The target is a winged helix-turn-helix domain-containing protein from Bacteroidales.

Target sequence: MVRLSINDKAYRIWQLLIDEKCMSVQGIAAHTYYEKEHVLLSLGWLIRENLVVLHDDDGVLLAELVTPISEKYY

Starting nanobody, numbered sequentially along the chain: QVQLQESGGGLVQAGGSLRLSCAASGSDVSNYVFGWYRQAPGKEREQVAGISSSGFALYADSVKGRFTISRDNDTVYLQMNSLKPEDTAVYYCAAFEVDTERHRLINSYWGQGTQVTVSS

Backbone model:
């Protein structure tokens, strides 16, 4: 059994957002297979580090990298 | 107003190493987030590494284990080991001023880039 810290999960979520640009909390959970509460804790860590921003789009919480300047975002 | 100057690029054989530097000037950048980006000919620019103001470092899968980002107040480094021809690109340093209370991007600043060429 492998136990991942919140920092390890945050690392994985950050890598996912490099490729996906912007994702809902639910979408992140679906891609990583992390429990939603662990996704939220990991996003909180990334937000505190100023690596991710979180915004509300019509009732859906979306996570996005602070630095969205990859052409993969278009 | 922040100005960024990259240095340390050049030509190296596959398997070799280079160390890039990014010197920040013009303002106190201690609370900024930094990143290294690269753009290969005919490809889109991609982020390869990021580092928070507290020193928390993150890497793209393609470079993890080979590249190390670090910072020393107003200078950010990228140590690139085990270089591959696929790492050939112009490498850019970027600095991001973030509102730490509202968690929003205030400004972004970019260097002019430094060429890294890895020959096979």
């Amino acid at each position: 059994m492998v136990r991942l810290s919140i920092n390890d999960k945050a690392y994985r979520i950050w890598q996912l957002l490099i490729d996906e640009k912007c994702m809902s909390v639910q979408g992140i959970a679906a891609h990583t297979y992390y429990e939603k509460e662990h996704v939220l804790l990991s996003l909180g860590w990334l937000i505190r580090e100023n690596l991710v921003v979180l915004h509300d789009d019509d009732g859906v919480l979306l996570a996005e990298l602070v630095t969205p300047i990859s052409e993969k975002y278009y | 107003q922040v100005q960024l100057q990259e240095s340390g690029g050049g030509l190296v054989q596959a398997g070799g190493s280079l160390r890039l530097s990014c010197a920040a000037s013009g303002s106190d950048v201690s609370n900024y987030v930094f990143g290294w980006y690269r753009q290969a000919p005919g490809k889109e620019r991609e982020q390869v590494a990021g580092i928070s103001s507290s020193g928390f470092a993150l890497y793209a899968d393609s470079v993890k284990g080979r590249f190390t980002i670090s910072r020393d107040n107003d200078t950010v480094y990228l140590q690139m080991n085990s270089l591959k021809p696929e790492d050939t690109a112009v490498y850019y340093c970027a600095a991001f001023e973030v509102d730490t209370e509202r968690h929003r991007l205030i400004n972004s600043y970019w260097g002019q880039g430094t060429q890294v060429t890895v020959s096979s």

All structures and outcomes described here are predictions from modelling, and none has been measured experimentally.

## Variant 1: positions 56, 98 and 103

The binder with F56→R/V98→F/H103→G is predicted to be weaker than the starting design. Originally, F56 in CDR2 lies against the target's W45, E49 and L51. In CDR3, V98 meets target N50 and V66, while H103 hydrogen-bonds to the backbone of target I47. The variant cannot be placed reliably, so no single edit can be blamed, and the starting sequence remains the working design.

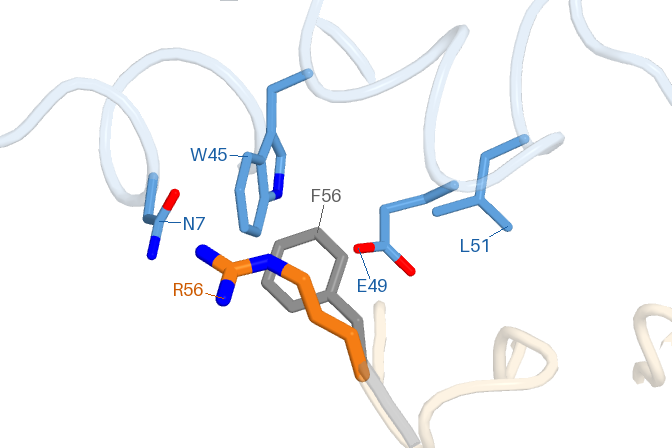
F56→R near target N7, W45, E49 and L51, with the variant laid onto the earlier pose (old side chain gray, new one orange, target residues blue). Only one of the repeated predictions is pictured each time, with dashes for its possible hydrogen bonds; the description keeps to bonds found in a majority of the models.

## Variant 2: positions 54 and 58

With the working design as the baseline, S54→K/L58→M leaves predicted affinity about level. In CDR2, lysine gives up the serine's hydrogen bond to target E49 and brings a positive charge close to target R48. Methionine keeps the leucine's contacts with target Y11, W14 and L51 and also reaches L46. A cost and a gain may be cancelling, and neither edit is kept.

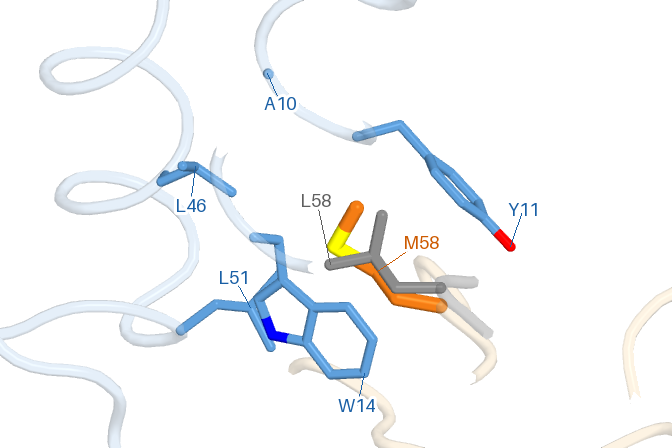
L58→M beside target A10, Y11, W14, L46 and L51.

## Variant 3: position 105

Swapping in L105→M is expected to give an about equally good binder. Either side chain only grazes target V66, so this CDR3 position probably contributes little. Leucine stays.

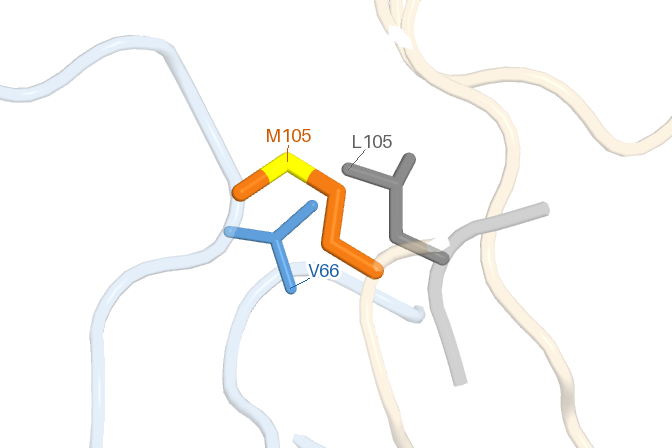
L105→M near target V66.

## Variant 4: positions 52 and 59

Should S52→K/Y59→I be made, recognition of the target is predicted to deteriorate. The binder's S52 hydrogen-bonds to target E49, while Y59 rests on target Y11 and bonds through its backbone to Y11 and Q15. Modelling finds no dependable arrangement for the variant. Lysine might seem a natural partner for glutamate, but it may be too long for a site where serine already reaches. Both edits are dropped.

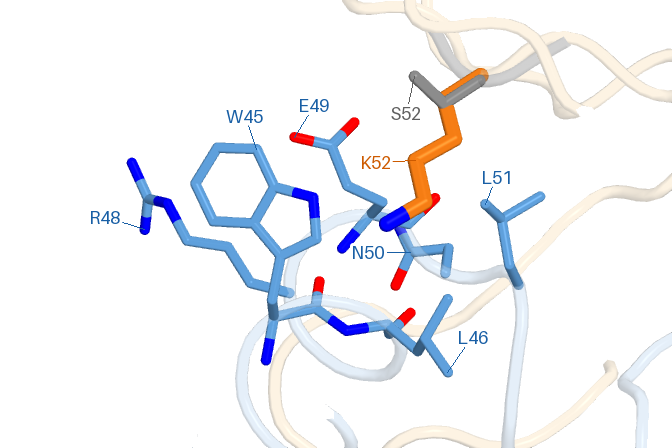
S52→K near target W45, R48, E49, N50 and L51, with the variant laid onto the earlier pose.

## Variant 5: position 96

The binder with F96→Y is predicted to be stronger than the working design. Phenylalanine at this CDR3 position touches target T67. Tyrosine instead lies against target V66 and P68 and hydrogen-bonds to the V66 backbone, while framework residues Y37 and W110 also come to rest on P68. The hydroxyl probably helps by anchoring the ring to a loop whose backbone has polar groups available. The edit enters the working design.

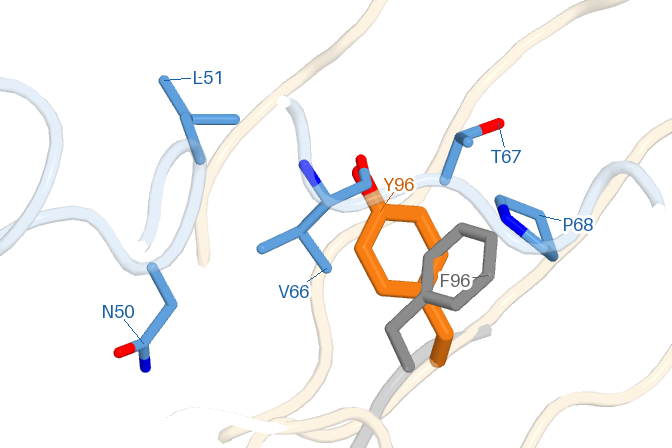
F96→Y among target N50, L51, V66, T67 and P68.

## Variant 6: positions 59 and 108

Relative to the working design, Y59→L/S108→F raises predicted affinity. Leucine loses the tyrosine's packing against target Y11 but retains the backbone hydrogen bonds to Y11 and Q15, which need no particular side chain. In CDR3, phenylalanine takes over the serine's contact with target P68. Aromatic rings pair well with proline, a plausible source of the gain, although the edits are not separated. Both are carried forward.

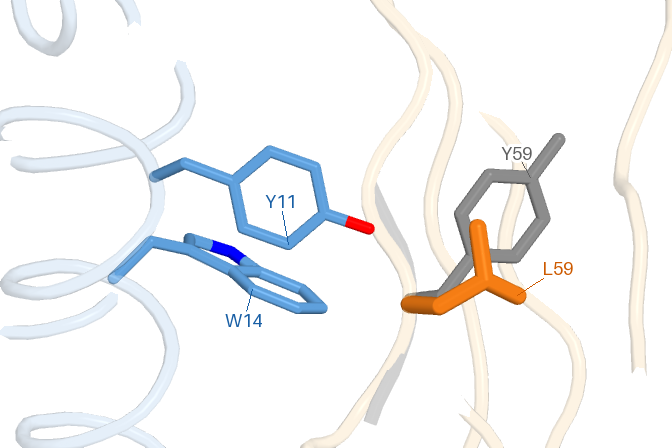
Y59→L beside target Y11 and W14.

## Variant 7: positions 50, 58 and 96

Introducing G50→Y/L58→M/Y96→F is expected to leave a far weaker binder, and no trustworthy pose emerges. The binder's G50, in CDR2, only brushes target W14, and tyrosine may overfill that gap. Phenylalanine at 96 removes the hydroxyl favored in variant 5, whereas M58 appeared tolerable in variant 2. The working design stands.

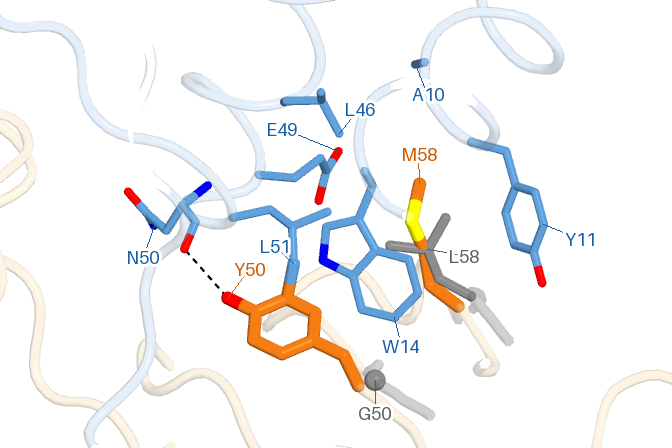
L58→M and G50→Y near target Y11, W14, L46, E49, N50 and L51.

## Variant 8: positions 54 and 98

If S54→T/V98→A is made, predicted recognition improves. Threonine preserves the hydrogen bond to target E49, and alanine still touches target N50. Nearby, the binder's Y96 leaves P68 and now bonds to the backbone of target N50, while F108 gains target V66 and A94 gains P68. A smaller residue at 98 may let CDR3 settle differently, though threonine could also contribute. The working design takes both edits.

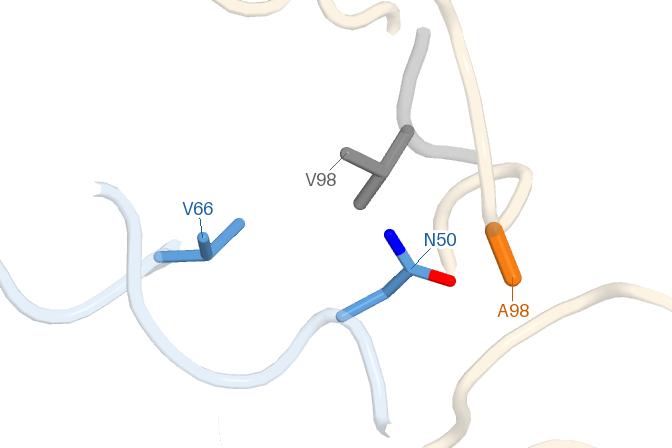
V98→A beside target N50 and V66.

## Variant 9: positions 59, 98 and 103

The binder with L59→Y/A98→F/H103→G is predicted to be much weaker, and its placement is uncertain. The edits restore a ring at 59, put another where alanine meets target N50, and remove the histidine that now lies against target V53. F98 and G103 also appeared together in variant 1, which casts suspicion on them without separating them. None is retained.

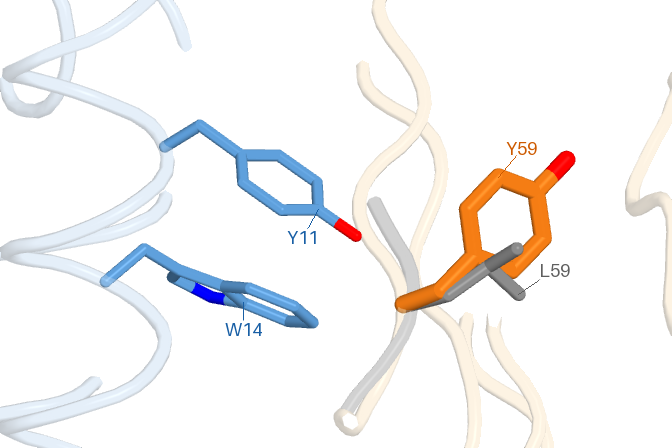
L59→Y near target Y11 and W14.

## Variant 10: positions 50 and 105

Against the working design, G50→I/L105→R keeps predicted affinity near baseline. Isoleucine reaches target W14 and L51, filling space that glycine leaves open, while neither residue at 105 makes lasting contact. Framework D61 gains a salt bridge to target R12 and a backbone bond to Q15. However, the binder's L58 loses target L51, and L59 loses its bond to Q15. Contacts seem to be traded more than added, and the pair is set aside.

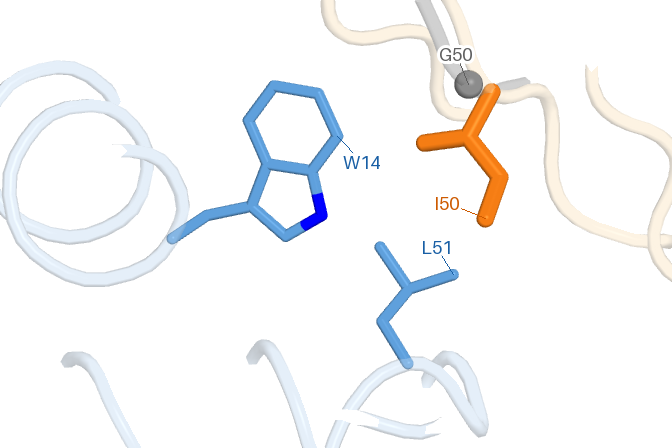
G50→I beside target W14 and L51.

## Variant 11: positions 96 and 108

Swapping in Y96→V/F108→I is expected to weaken binding greatly, and the model cannot settle on a pose. The binder's Y96 bonds to the target's N50 backbone and touches V66, while F108 covers target V66, T67 and P68. The replacements are still hydrophobic, but probably lack the reach and flat surface of the rings, and valine has no hydroxyl. Both aromatics stay.

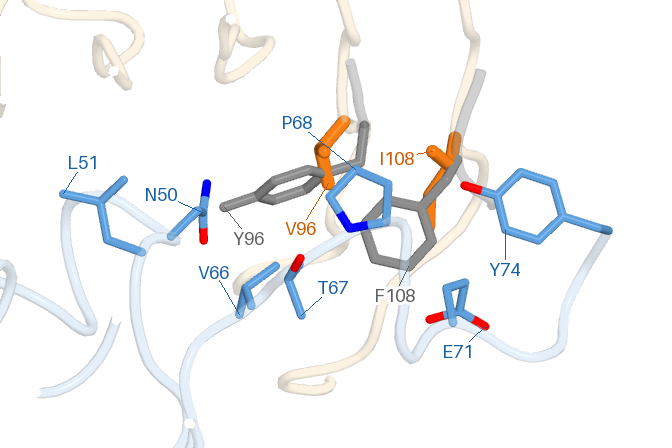
F108→I and Y96→V near target N50, L51, V66, T67 and P68.

## Variant 12: position 104

Should R104→P be made, recognition is predicted to worsen. Neither residue holds a steady contact with the target, and the only loss is between the binder's A94 and target P68. The contacts hardly explain the result, though proline may restrict the shape of CDR3. Arginine is kept.

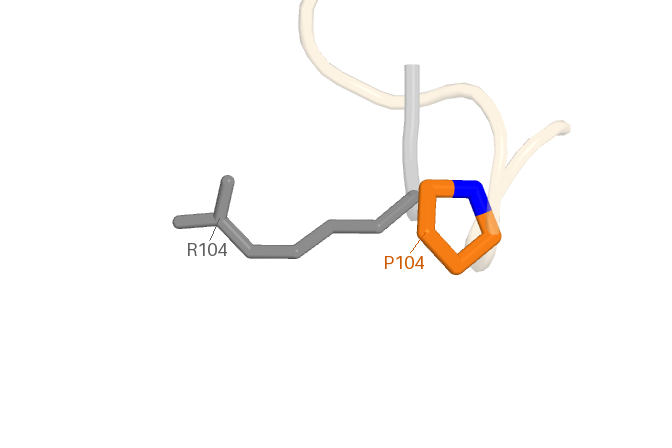
R104→P, with no target residue close enough to be drawn.

## Variant 13: positions 50 and 104

The binder with G50→I/R104→P is predicted to be comparable to the working design. Isoleucine again meets target W14 and L51, and the binder's D61 engages target Y11 and R12, with the same losses at L58 and L59 as in variant 10. Since proline alone was unfavorable, isoleucine appears to offset its cost. The pair is not adopted.

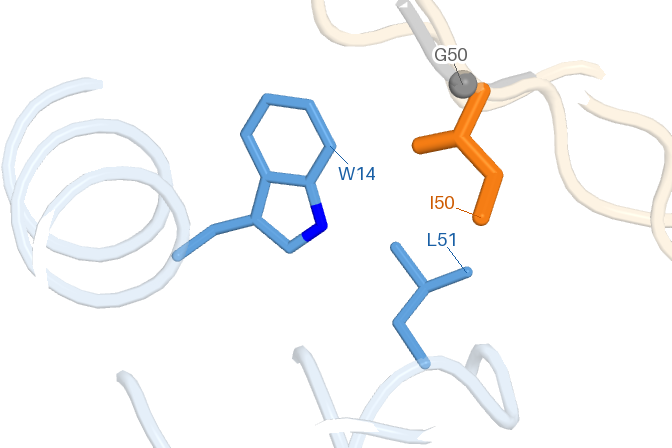
G50→I next to target W14 and L51.

## Variant 14: positions 56, 57 and 59

With the working design as the reference, F56→R/A57→P/L59→Y sharply lowers predicted affinity, and no credible complex is found. As in variant 1, arginine replaces a ring seated against target W45, E49 and L51, and a possible charge pair with E49 may be poor compensation for that nonpolar contact. Proline at 57, which lies just within reach of target Y11, could also distort the backbone beside the bonds made by residue 59. All three edits are discarded.

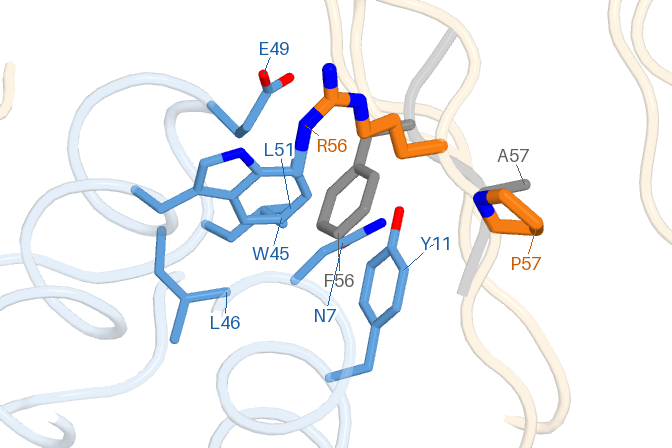
F56→R and A57→P near target N7, Y11, W45, E49 and L51.

## Variant 15: positions 50, 101 and 105

Introducing G50→I/E101→A/L105→R is expected to give a stronger binder. Isoleucine lies against target W14 and L51, and the binder's D61 bonds to target Y11 and Q15 and forms the salt bridge with R12. Again L58 releases L51, and L59 loses its bond to Q15.

Only E101→A distinguishes this sequence from variant 10, so it seems to tip the balance. Yet neither glutamate nor alanine at this CDR3 position makes steady contact, leaving the reason unclear. All three edits join the working design.

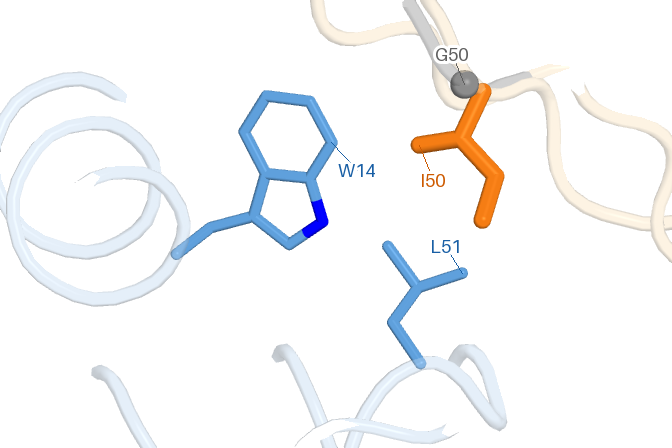
G50→I against target W14 and L51.

## Variant 16: position 102

If R102→S is made, predicted recognition continues essentially unaltered. Arginine has no persistent partner on the target and serine merely skims target V53, so this CDR3 position seems peripheral. The edit is not kept.

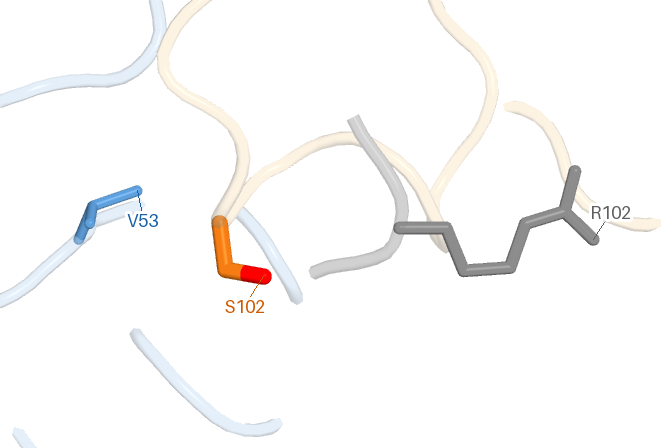
R102→S near target V53, with the old binder laid onto the new pose.

## Variant 17: position 98

The binder with A98→F is predicted to be far weaker than the working design. Phenylalanine still touches target N50 but finds no new partner, and framework Q47 loses target I18, although L59 and W110 each regain a contact. These shifts do not readily explain so large a drop. Together with variants 1, 8 and 9, the result suggests that there is little room for bulk beside target N50. Alanine stays.

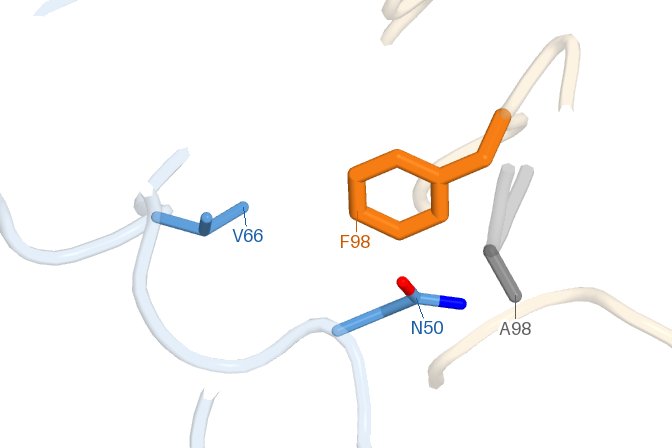
A98→F near target N50 and V66, with the old binder laid onto the new pose.

## Variant 18: positions 52 and 108

Relative to the working design, S52→K/F108→Y lowers predicted affinity steeply and leaves the pose unresolved. Lysine displaces the serine bonded to target E49, while tyrosine adds a hydroxyl to the ring covering target V66, T67 and P68. Lysine is the likelier cause because it also featured in variant 4, but neither edit is tested alone. Neither is taken up.

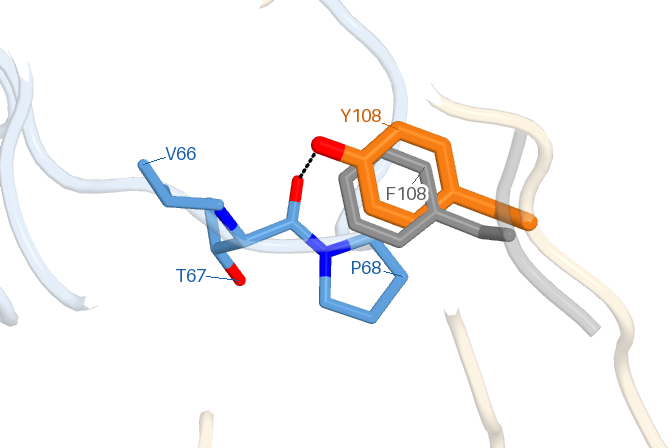
F108→Y near target V66, T67 and P68.

## Variant 19: positions 50 and 59

Swapping in I50→N/L59→Y is expected to leave a much weaker binder. Asparagine keeps contact with target W14 but loses L51, which the binder's L58 picks up. Tyrosine restores the backbone bonds to target Y11 and Q15, while D61 loses its bonds to Y11 and R12 and changes how it binds Q15. A polar amide probably suits the nonpolar site at 50 poorly, though the tyrosine may share the blame. The working design is unchanged.

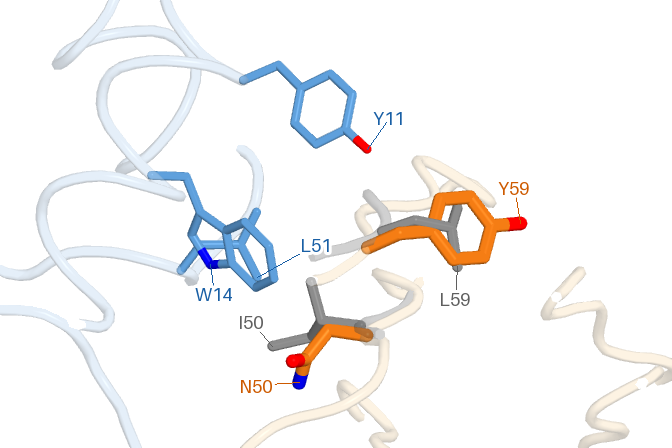
L59→Y and I50→N beside target Y11, W14 and L51.

## What the target asks of a binder

The best design is variant 15, predicted to bind far better than the start and modelled with a confident interface. It carries G50→I/S54→T/Y59→L/F96→Y/V98→A/E101→A/L105→R/S108→F.

Final sequence: QVQLQESGGGLVQAGGSLRLSCAASGSDVSNYVFGWYRQAPGKEREQVAIISSTGFALLADSVKGRFTISRDNDTVYLQMNSLKPEDTAVYYCAAYEADTARHRRINFYWGQGTQVTVSS

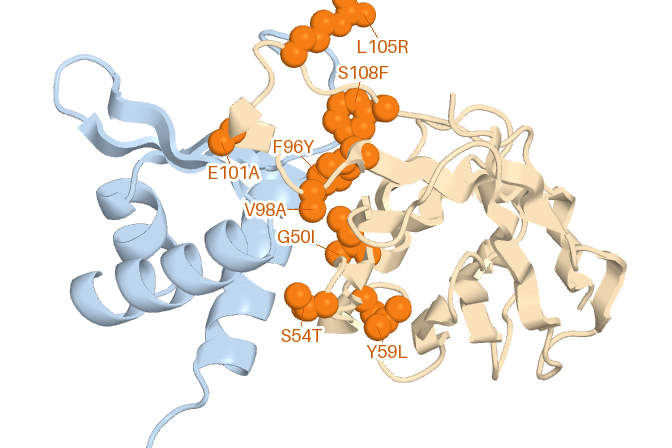
The whole final complex, with the target pale blue, the binder pale orange and the side chains that differ from the start as orange spheres.

The predictions favor nonpolar cover for the target's Y11, W14, W45 and L51, supplied by the binder's I50, F56 and L58. Target E49 is suited by short hydroxyl side chains, serine at binder position 52 and serine or threonine at 54. Framework D61 provides an acidic partner for target R12 and hydrogen bonds to Y11 and Q15.

Along the target's V66–P68 loop, the models favor aromatic rings: tyrosine at binder position 96, which also bonds to the target backbone, and phenylalanine at 108, supported by framework Y37 and W110. Position 98 is best kept small. Positions 102 and 105 appear permissive, and alanine is preferred to glutamate at 101 for reasons the contacts do not reveal.

The clearest things to avoid are phenylalanine at 98 and proline at 104, each unfavorable on its own. With less certainty, since they appear only in combinations, the predictions also argue against lysine at 52, arginine at 56, tyrosine or asparagine at 50, a return to tyrosine at 59, and replacing the rings at 96 and 108 with branched aliphatic side chains.